Changing a nanobody against a bacterial PIN domain protein

The starting design was a 114-residue nanobody (VHH) set against a mostly helical face of its target, a bacterial PIN domain-containing protein.

Target sequence: MISVLDASALLAYLHQEPGWEAVRKAVGGGYVGAVNWSEVAQKTAHRGLDVGQVRGLLEEVGLSIVPFTSEQAETTALLWEKTRNNGLSLADRSCLALAIVRNATVFTTDRVWAELDLGLDIRVVR

Starting nanobody sequence: QVQLVESGGGLVQVGGSLRLSCVVSGSVRAFLSMGWYRQAPGKRREMVADITFFLDTKYAGSVKGRFTISRDNAKKTSYLQMNNVKPEDTGVYYCRLTNLGEYWGQGTQVTVSS

The two are predicted to dock like this:
């Protein structure tokens, strides 16, 4: 329905790693938060590739890059207590916060996210 | 409004080299993957090589070590460098690209002669 993708899912899609086909189905009309986009952009720049071209690819296939708002920042902070023993970064929690605000299904490659009790539909792609 | 134009096909001697190019034009700005497929008379079209936007490559076993795929994302172009060609490399070579959908070129003939 409404999909939110973390950086790992988008990188699997861009690399065509195992599970990328499931991401392909979710990317059209899907969302990525600006924090998680920054992670993808960093990996792109590190490889010497053009960040604008990766953005162009993702937008052309229907992905929307959305801002990290103050409401999301507050939700991100409140997620720390529920996630502190799972090793989730600030960026991971910002992705989950976006999904909470949007009542979205989350796509990730990180199996640890499936263990979270957050009331979210979290789909681990392989 | 997306067009794939292959070039570089033709006649090549066994053991020789040939470079195929595929230029993408039209409204598509970027591509998830670009690839090359080939079809010999009476056979199915088969994958030869594929390259992702991040330059990850895959090859058919029959061409590993002899063929190299590359792409120039700025020029919307993929290349297939064919070295040490063999008679079984004869066929029509098709460029393929993927983003929202799947797009194919018209094909370019490669004929390996002794």
């Amino acid at each position: 329905m409404i999909s939110v993708l973390d950086a790992s899912a988008l990188l699997a899609y861009l690399h065509q790693e195992p599970g990328w086909e499931a991401v392909r189905k979710a990317v059209g009309g899907g969302y990525v938060g600006a924090v998680n986009w920054s992670e993808v952009a960093q990996k792109t720049a590190h490889r010497g590739l053009d960040v604008g071209q990766v953005r162009g690819l993702l937008e052309e296939v229907g992905l929307s890059i959305v801002p990290f708002t103050s409401e999301q920042a507050e939700t991100t902070a409140l997620l720390w207590e529920k996630t502190r023993n799972n090793g989730l970064s600030l960026a991971d929690r910002s992705c989950l916060a976006l999904a909470i605000v949007r009542n979205a299904t989350v796509f990730t490659t990180d199996r640890v996210w499936a263990e979270l009790d957050l009331g979210l539909d979290i789909r681990v792609v392989r | 409004q997306v067009q794939l134009v292959e070039s570089g096909g033709g006649l090549v001697q066994v053991g020789g080299s040939l470079r195929l190019s595929c230029v993408v034009s039209g409204s598509v700005r970027a591509f998830l993957s670009m690839g090359w497929y080939r079809q010999a008379p009476g056979k199915r079209r088969e994958m030869v090589a594929d390259i992702t936007f991040f330059l990850d490559t895959k090859y058919a076993g029959s061409v590993k070590g002899r063929f190299t795929i590359s792409r120039d994302n700025a020029k919307k172009t993929s290349y297939l460098q064919m070295n040490n060609v063999k008679p079984e490399d004869t066929g029509v070579y098709y460029c393929r690209l993927t983003n929202l959908g799947e797009y194919w070129g018209q094909g370019t003939q490669v004929t390996v002669s002794s």

Every structure and binding outcome here was computed, and none was measured. Numbering is sequential along each chain, with no antibody scheme applied.

The binder's CDR1 lay along the target helix carrying L57 and E60, with L32 reaching the target's Y13, L14, W20 and L57. In CDR2, F53 rested on the target's Q53, V54 and L57, F54 sat among its L11, L14, H15, T44, R47 and L49, and D56 hydrogen-bonded to its H15. CDR3 touched the target's V61 through L100. Each design was made from the best so far, called the parent, and compared with it.

The predicted outcome of V28I was no real change in binding. This CDR1 residue leaned on the target's E60 both as valine and as isoleucine, so the extra carbon found no new partner. The parent was kept.

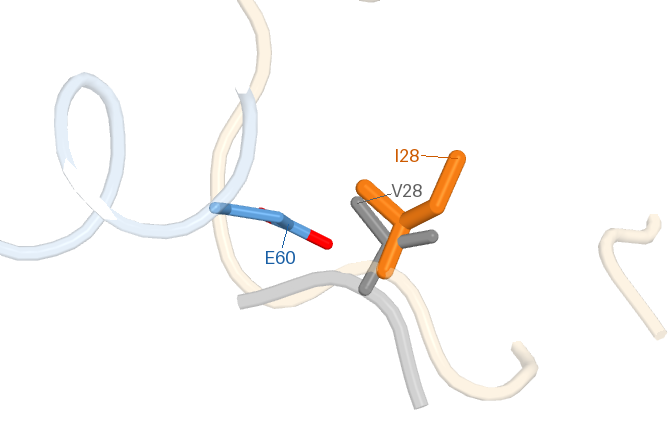
V28I beside the target's E60, with the old side chain in gray, the new one in orange and target residues in blue. These views use one predicted model apiece and draw its polar contacts as dashes; the text counts only contacts that most of the models share.

R29S+L100M was a predicted gain for binding. In CDR1, arginine had held the target's E60 only through a backbone hydrogen bond, and serine kept that bond while adding one from its hydroxyl. In CDR3, methionine touched the target's E60 as well as V61. A hydroxyl suits a carboxylate, but either change could have been responsible, and both were carried forward.

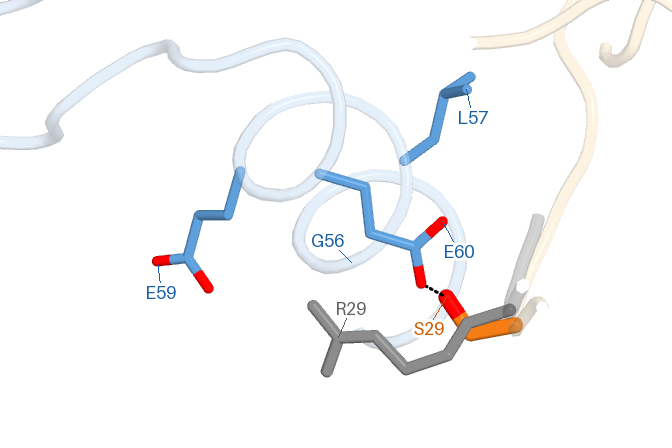
R29S with the target's G56, L57, E59 and E60.

The predicted effect of N99H on binding was positive. Asparagine in CDR3 had only grazed the target's R24, L57, E60 and V61, whereas histidine lay against E60 and hydrogen-bonded to it. The ring probably supplied the reach to engage that acid from a second loop. This design became the parent.

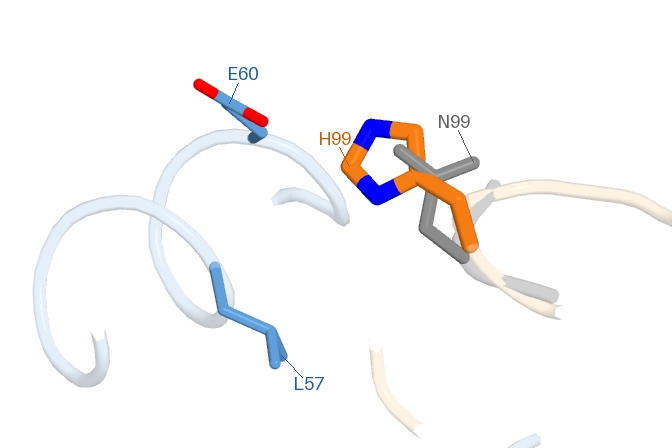
N99H with the target's L57 and E60.

The binder bearing F54I+D56V+T98L was predicted to underperform the parent by a wide margin. It could not be placed reliably on the target, leaving no new contacts to read. In the parent, F54 had occupied the hollow between the target's L14, H15, T44, R47 and L49, D56 had bonded to H15, and T98 had skimmed R24. Valine cannot make the aspartate's bond, but no one change could be blamed. The set was dropped.

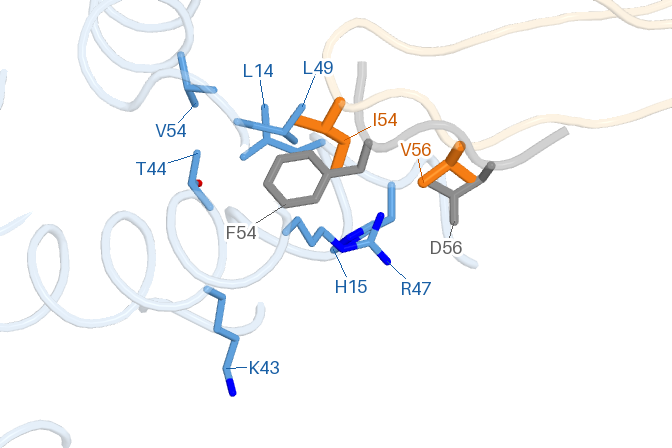
F54I+D56V with the target's L14, H15, K43, T44, R47, L49 and V54.

With F31Y+T52I+D56Q, the binder was expected to fall far short of the parent, and no trustworthy complex emerged. F31 had been marginal, near the target's L57, while T52 had touched its H15 and Q16 and D56 had bonded to H15. Disturbing two neighbors of that histidine may have been costly, although the changes could not be separated. None was kept.

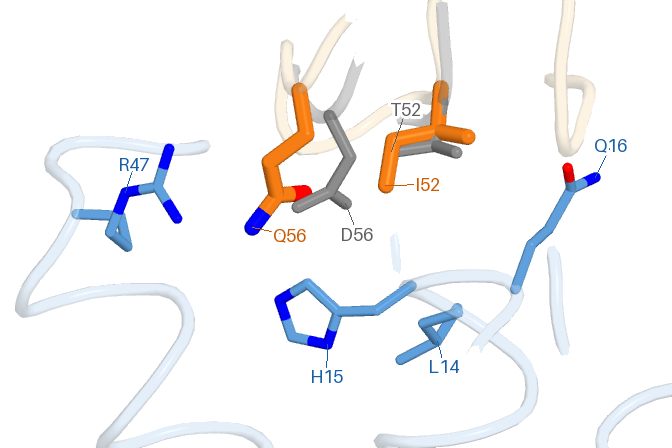
T52I+D56Q with the target's L14, H15, Q16 and R47.

D50F left predicted binding about where it was. Aspartate and phenylalanine at this CDR2 position both only brushed the target's Q16. Elsewhere the binder's E102 formed a salt bridge with the target's R24, and S29 lost a backbone bond to the target's Q53. The ring itself gained no foothold, and the parent stayed.

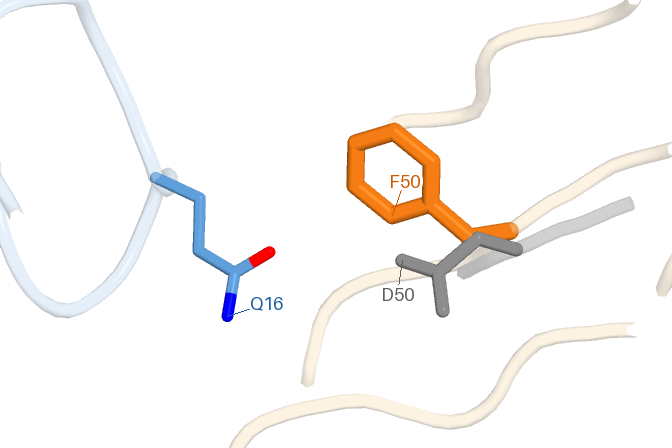
D50F beside the target's Q16.

S33K was a predicted loss for binding. Like serine, lysine in CDR1 scarcely met the target's Q16, but the neighboring L32 lost its contact with the target's W20. The long, charged side chain may have unsettled the loop while earning nothing itself. It was discarded.

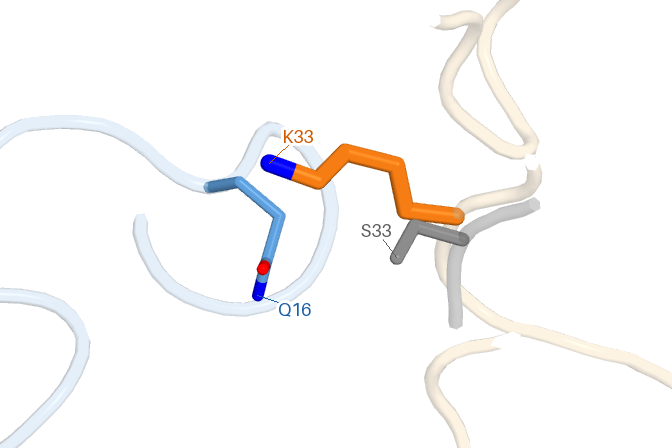
S33K beside the target's Q16.

The computed effect of S29G+S33N+F53H was strongly negative, and the model gave no dependable placement. Glycine removed the hydroxyl that had bonded to the target's E60, asparagine enlarged a residue near its Q16, and histidine put a polar ring where phenylalanine had met its L49, Q53 and V54. Any of these could have hurt, and the parent was retained.

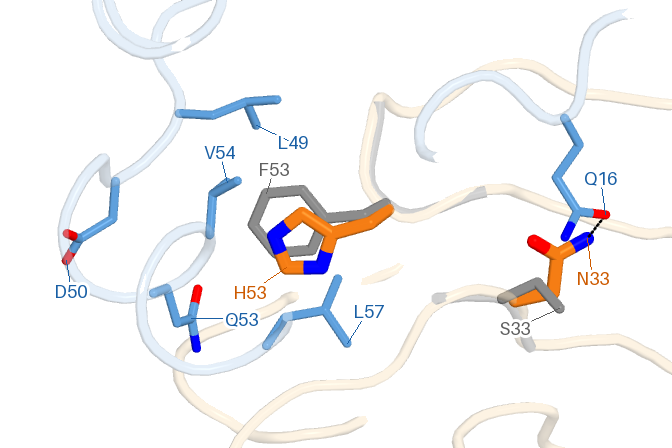
F53H+S33N with the target's Q16, L49, D50, Q53, V54 and L57.

The binder bearing F53I outperformed the parent in the prediction. Isoleucine kept the contact with the target's V54 but exchanged L49 and Q53 for L14 and L57. The binder's L55 picked up the target's L49, while L32 reached L57 and F54 reached L11. A compact, branched side chain apparently fitted this aliphatic patch better than a flat ring. F53I was carried forward.

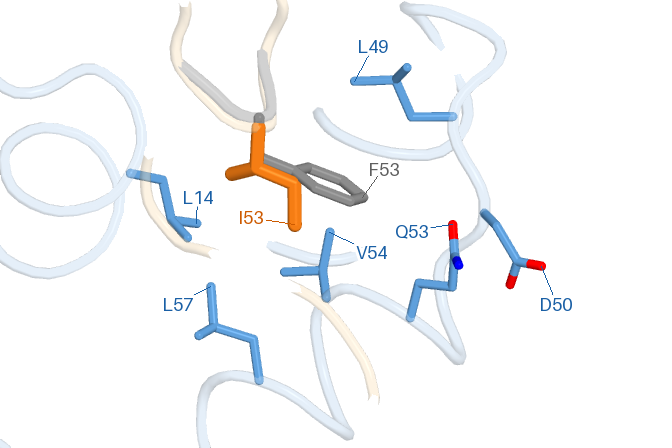
F53I with the target's L14, L49, D50, Q53, V54 and L57.

With T52Q, the binder was predicted to do far worse than the parent. Glutamine kept threonine's contacts with the target's H15 and Q16, and even added hydrogen bonds to the H15 backbone and to Q16. The binder's D56, however, no longer lay against H15. Crowding by the longer side chain is possible, but the contacts did not explain so large a loss. Extra hydrogen bonds need not improve a design, and this change was dropped.

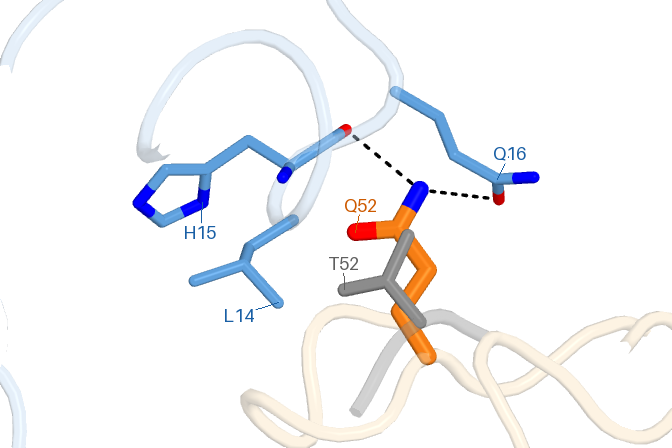
T52Q with the target's L14, H15 and Q16.

The predicted outcome of F31R was a large loss of binding. Neither side chain did more than graze the target's L57. The binder's L32 lost the target's Q16, and framework residue N73 traded a backbone bond to the target's Q53 for a side-chain one. These small shifts hardly accounted for the result, so the phenylalanine may have been supporting the shape of CDR1. It stayed in place.

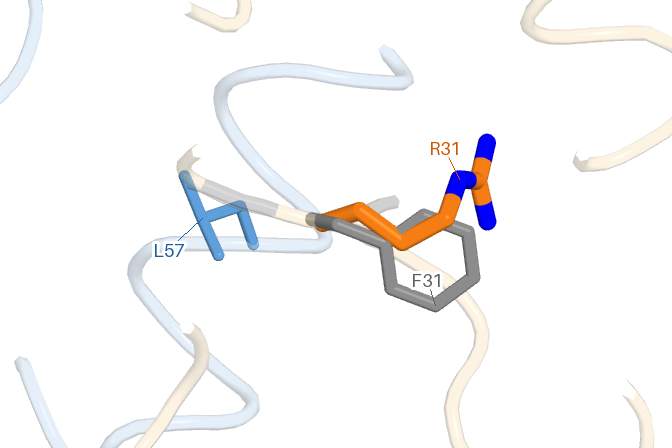
F31R beside the target's L57.

A30S+F54M+H99Y was binding-neutral in the prediction. Serine stayed against the target's L57 and added a bond to its Q53 backbone. Methionine occupied the phenylalanine's hollow with fewer contacts, losing the target's L11. Tyrosine preserved the hydrogen bond to the target's E60 and spread onto L57 and V61. Gains and losses may have cancelled, and the parent was unchanged.

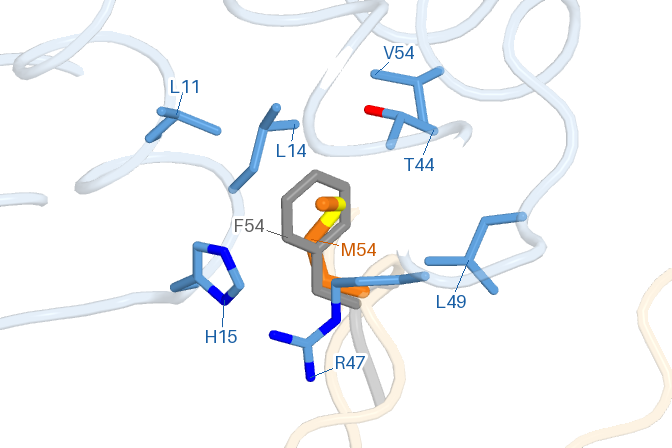
F54M with the target's L11, L14, H15, T44, R47, L49 and V54.

The modelled effect of S29A+L32W+T52I on binding was severely negative, with no credible bound structure. Alanine could not make serine's side-chain bond to the target's E60. Tryptophan needed much more room than the leucine nestled among the target's Y13, L14, Q16, W20 and L57, and isoleucine removed a hydroxyl beside H15. Each was a plausible cause, and none was kept.

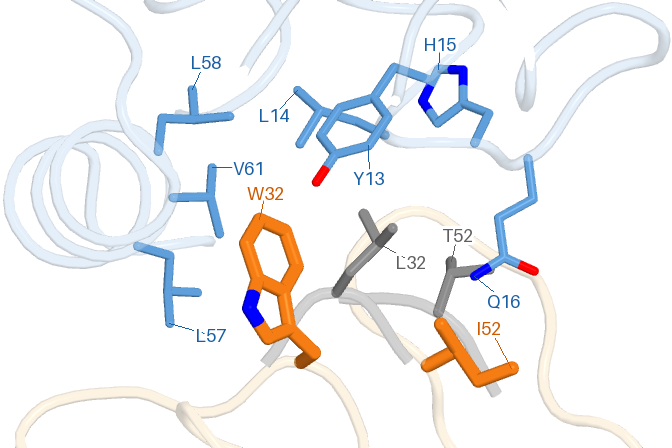
L32W+T52I with the target's Y13, L14, H15, Q16, L57, L58 and V61.

The binder bearing V28I+F54M+T98V was predicted to outperform the parent. Residue 28 remained on the fringe of the target's E60. Methionine again lost the target's L11 but kept L14, H15, T44, L49 and the backbone bond to R47. Valine in CDR3 came lightly against the target's W20, a suitable neighbor for a nonpolar group. V28I alone and F54M in other company had made no clear difference, which hinted at T98V without isolating it. All three were carried forward.

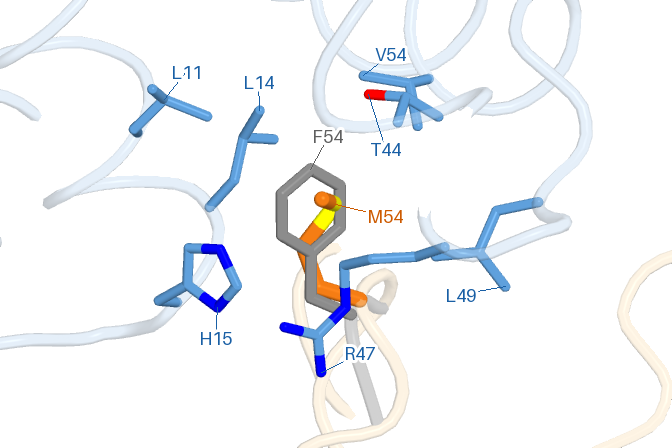
F54M with the target's L11, L14, H15, T44, R47, L49 and V54.

With D56G, the binder was computed to underperform the parent. By this stage the aspartate lay against the target's H15, hydrogen-bonded to it and formed a salt bridge with its R47. Glycine made no lasting contact. This lone change suggested that the carboxylate was useful between those two target residues, and D56 was retained.

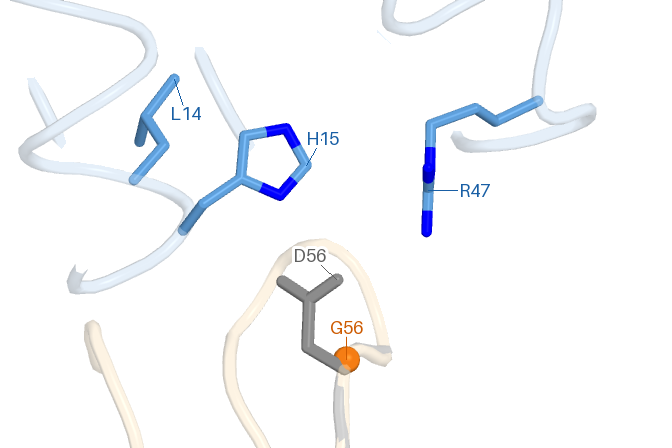
D56G with the target's L14, H15 and R47.

The predicted outcome of T52N+M100S+E102D was a gain in binding. Asparagine replaced threonine's contacts with a hydrogen bond to the backbone of the target's H15, and being shorter than glutamine it may have done so without crowding. Serine kept methionine's contact with the target's V61 and its backbone bond to R24. Aspartate formed a salt bridge with that arginine, which glutamate had only brushed in the parent. The binder's H99 gained a backbone bond to R24 and V98 settled onto the target's W20, although the binder's R96 came near the like charge of R24. The three changes shared the credit and were kept.

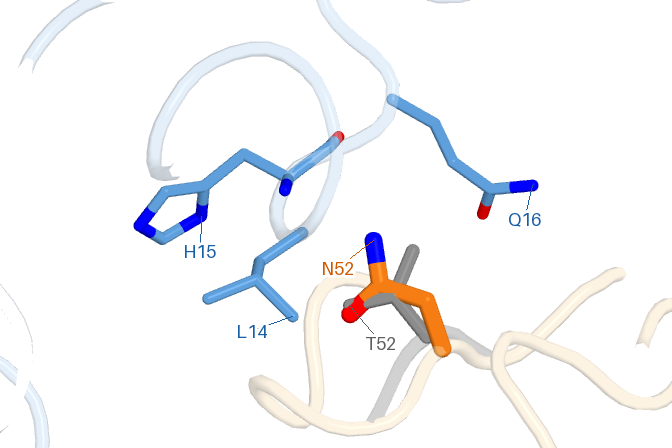
T52N with the target's L14, H15 and Q16.

That design was the best overall, with a confidently modelled interface and predicted binding far better than at the start. It differed from the starting nanobody by V28I+R29S+T52N+F53I+F54M+T98V+N99H+L100S+E102D.

Final nanobody sequence: QVQLVESGGGLVQVGGSLRLSCVVSGSISAFLSMGWYRQAPGKRREMVADINIMLDTKYAGSVKGRFTISRDNAKKTSYLQMNNVKPEDTGVYYCRLVHSGDYWGQGTQVTVSS

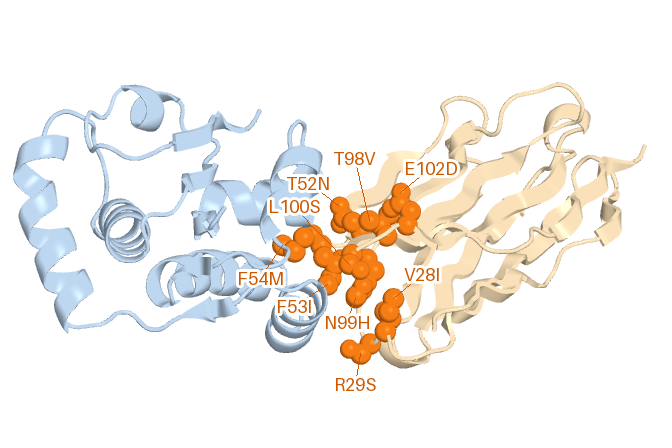
The whole final complex, with the target in pale blue, the binder in pale orange and side chains that differ from the start as orange spheres.

For this target, the predictions favor a nonpolar center ringed by well-placed polar groups. The target's L14, W20, L49, V54 and L57 were covered by moderately sized hydrophobic side chains: leucine at binder position 32, isoleucine at 53, methionine or phenylalanine at 54, leucine at 55 and valine at 98. The target's E60 suited hydrogen-bond donors, with serine at 29 and histidine at 99. Its H15 and R47 suited aspartate at 56, with a short polar residue at 52. Its R24 was held by the CDR3 backbone and aspartate at 102. Support for several of these choices came only from grouped changes or from contacts that persisted.

The predictions argue against glutamine at 52, arginine at 31, lysine at 33 and removal of the acid at 56, each of which did harm on its own. Tryptophan at 32, isoleucine at 52 or 54, histidine at 53 and glycine or alanine at 29 appeared only in groups that fared badly, so they deserve caution without being individually ruled out.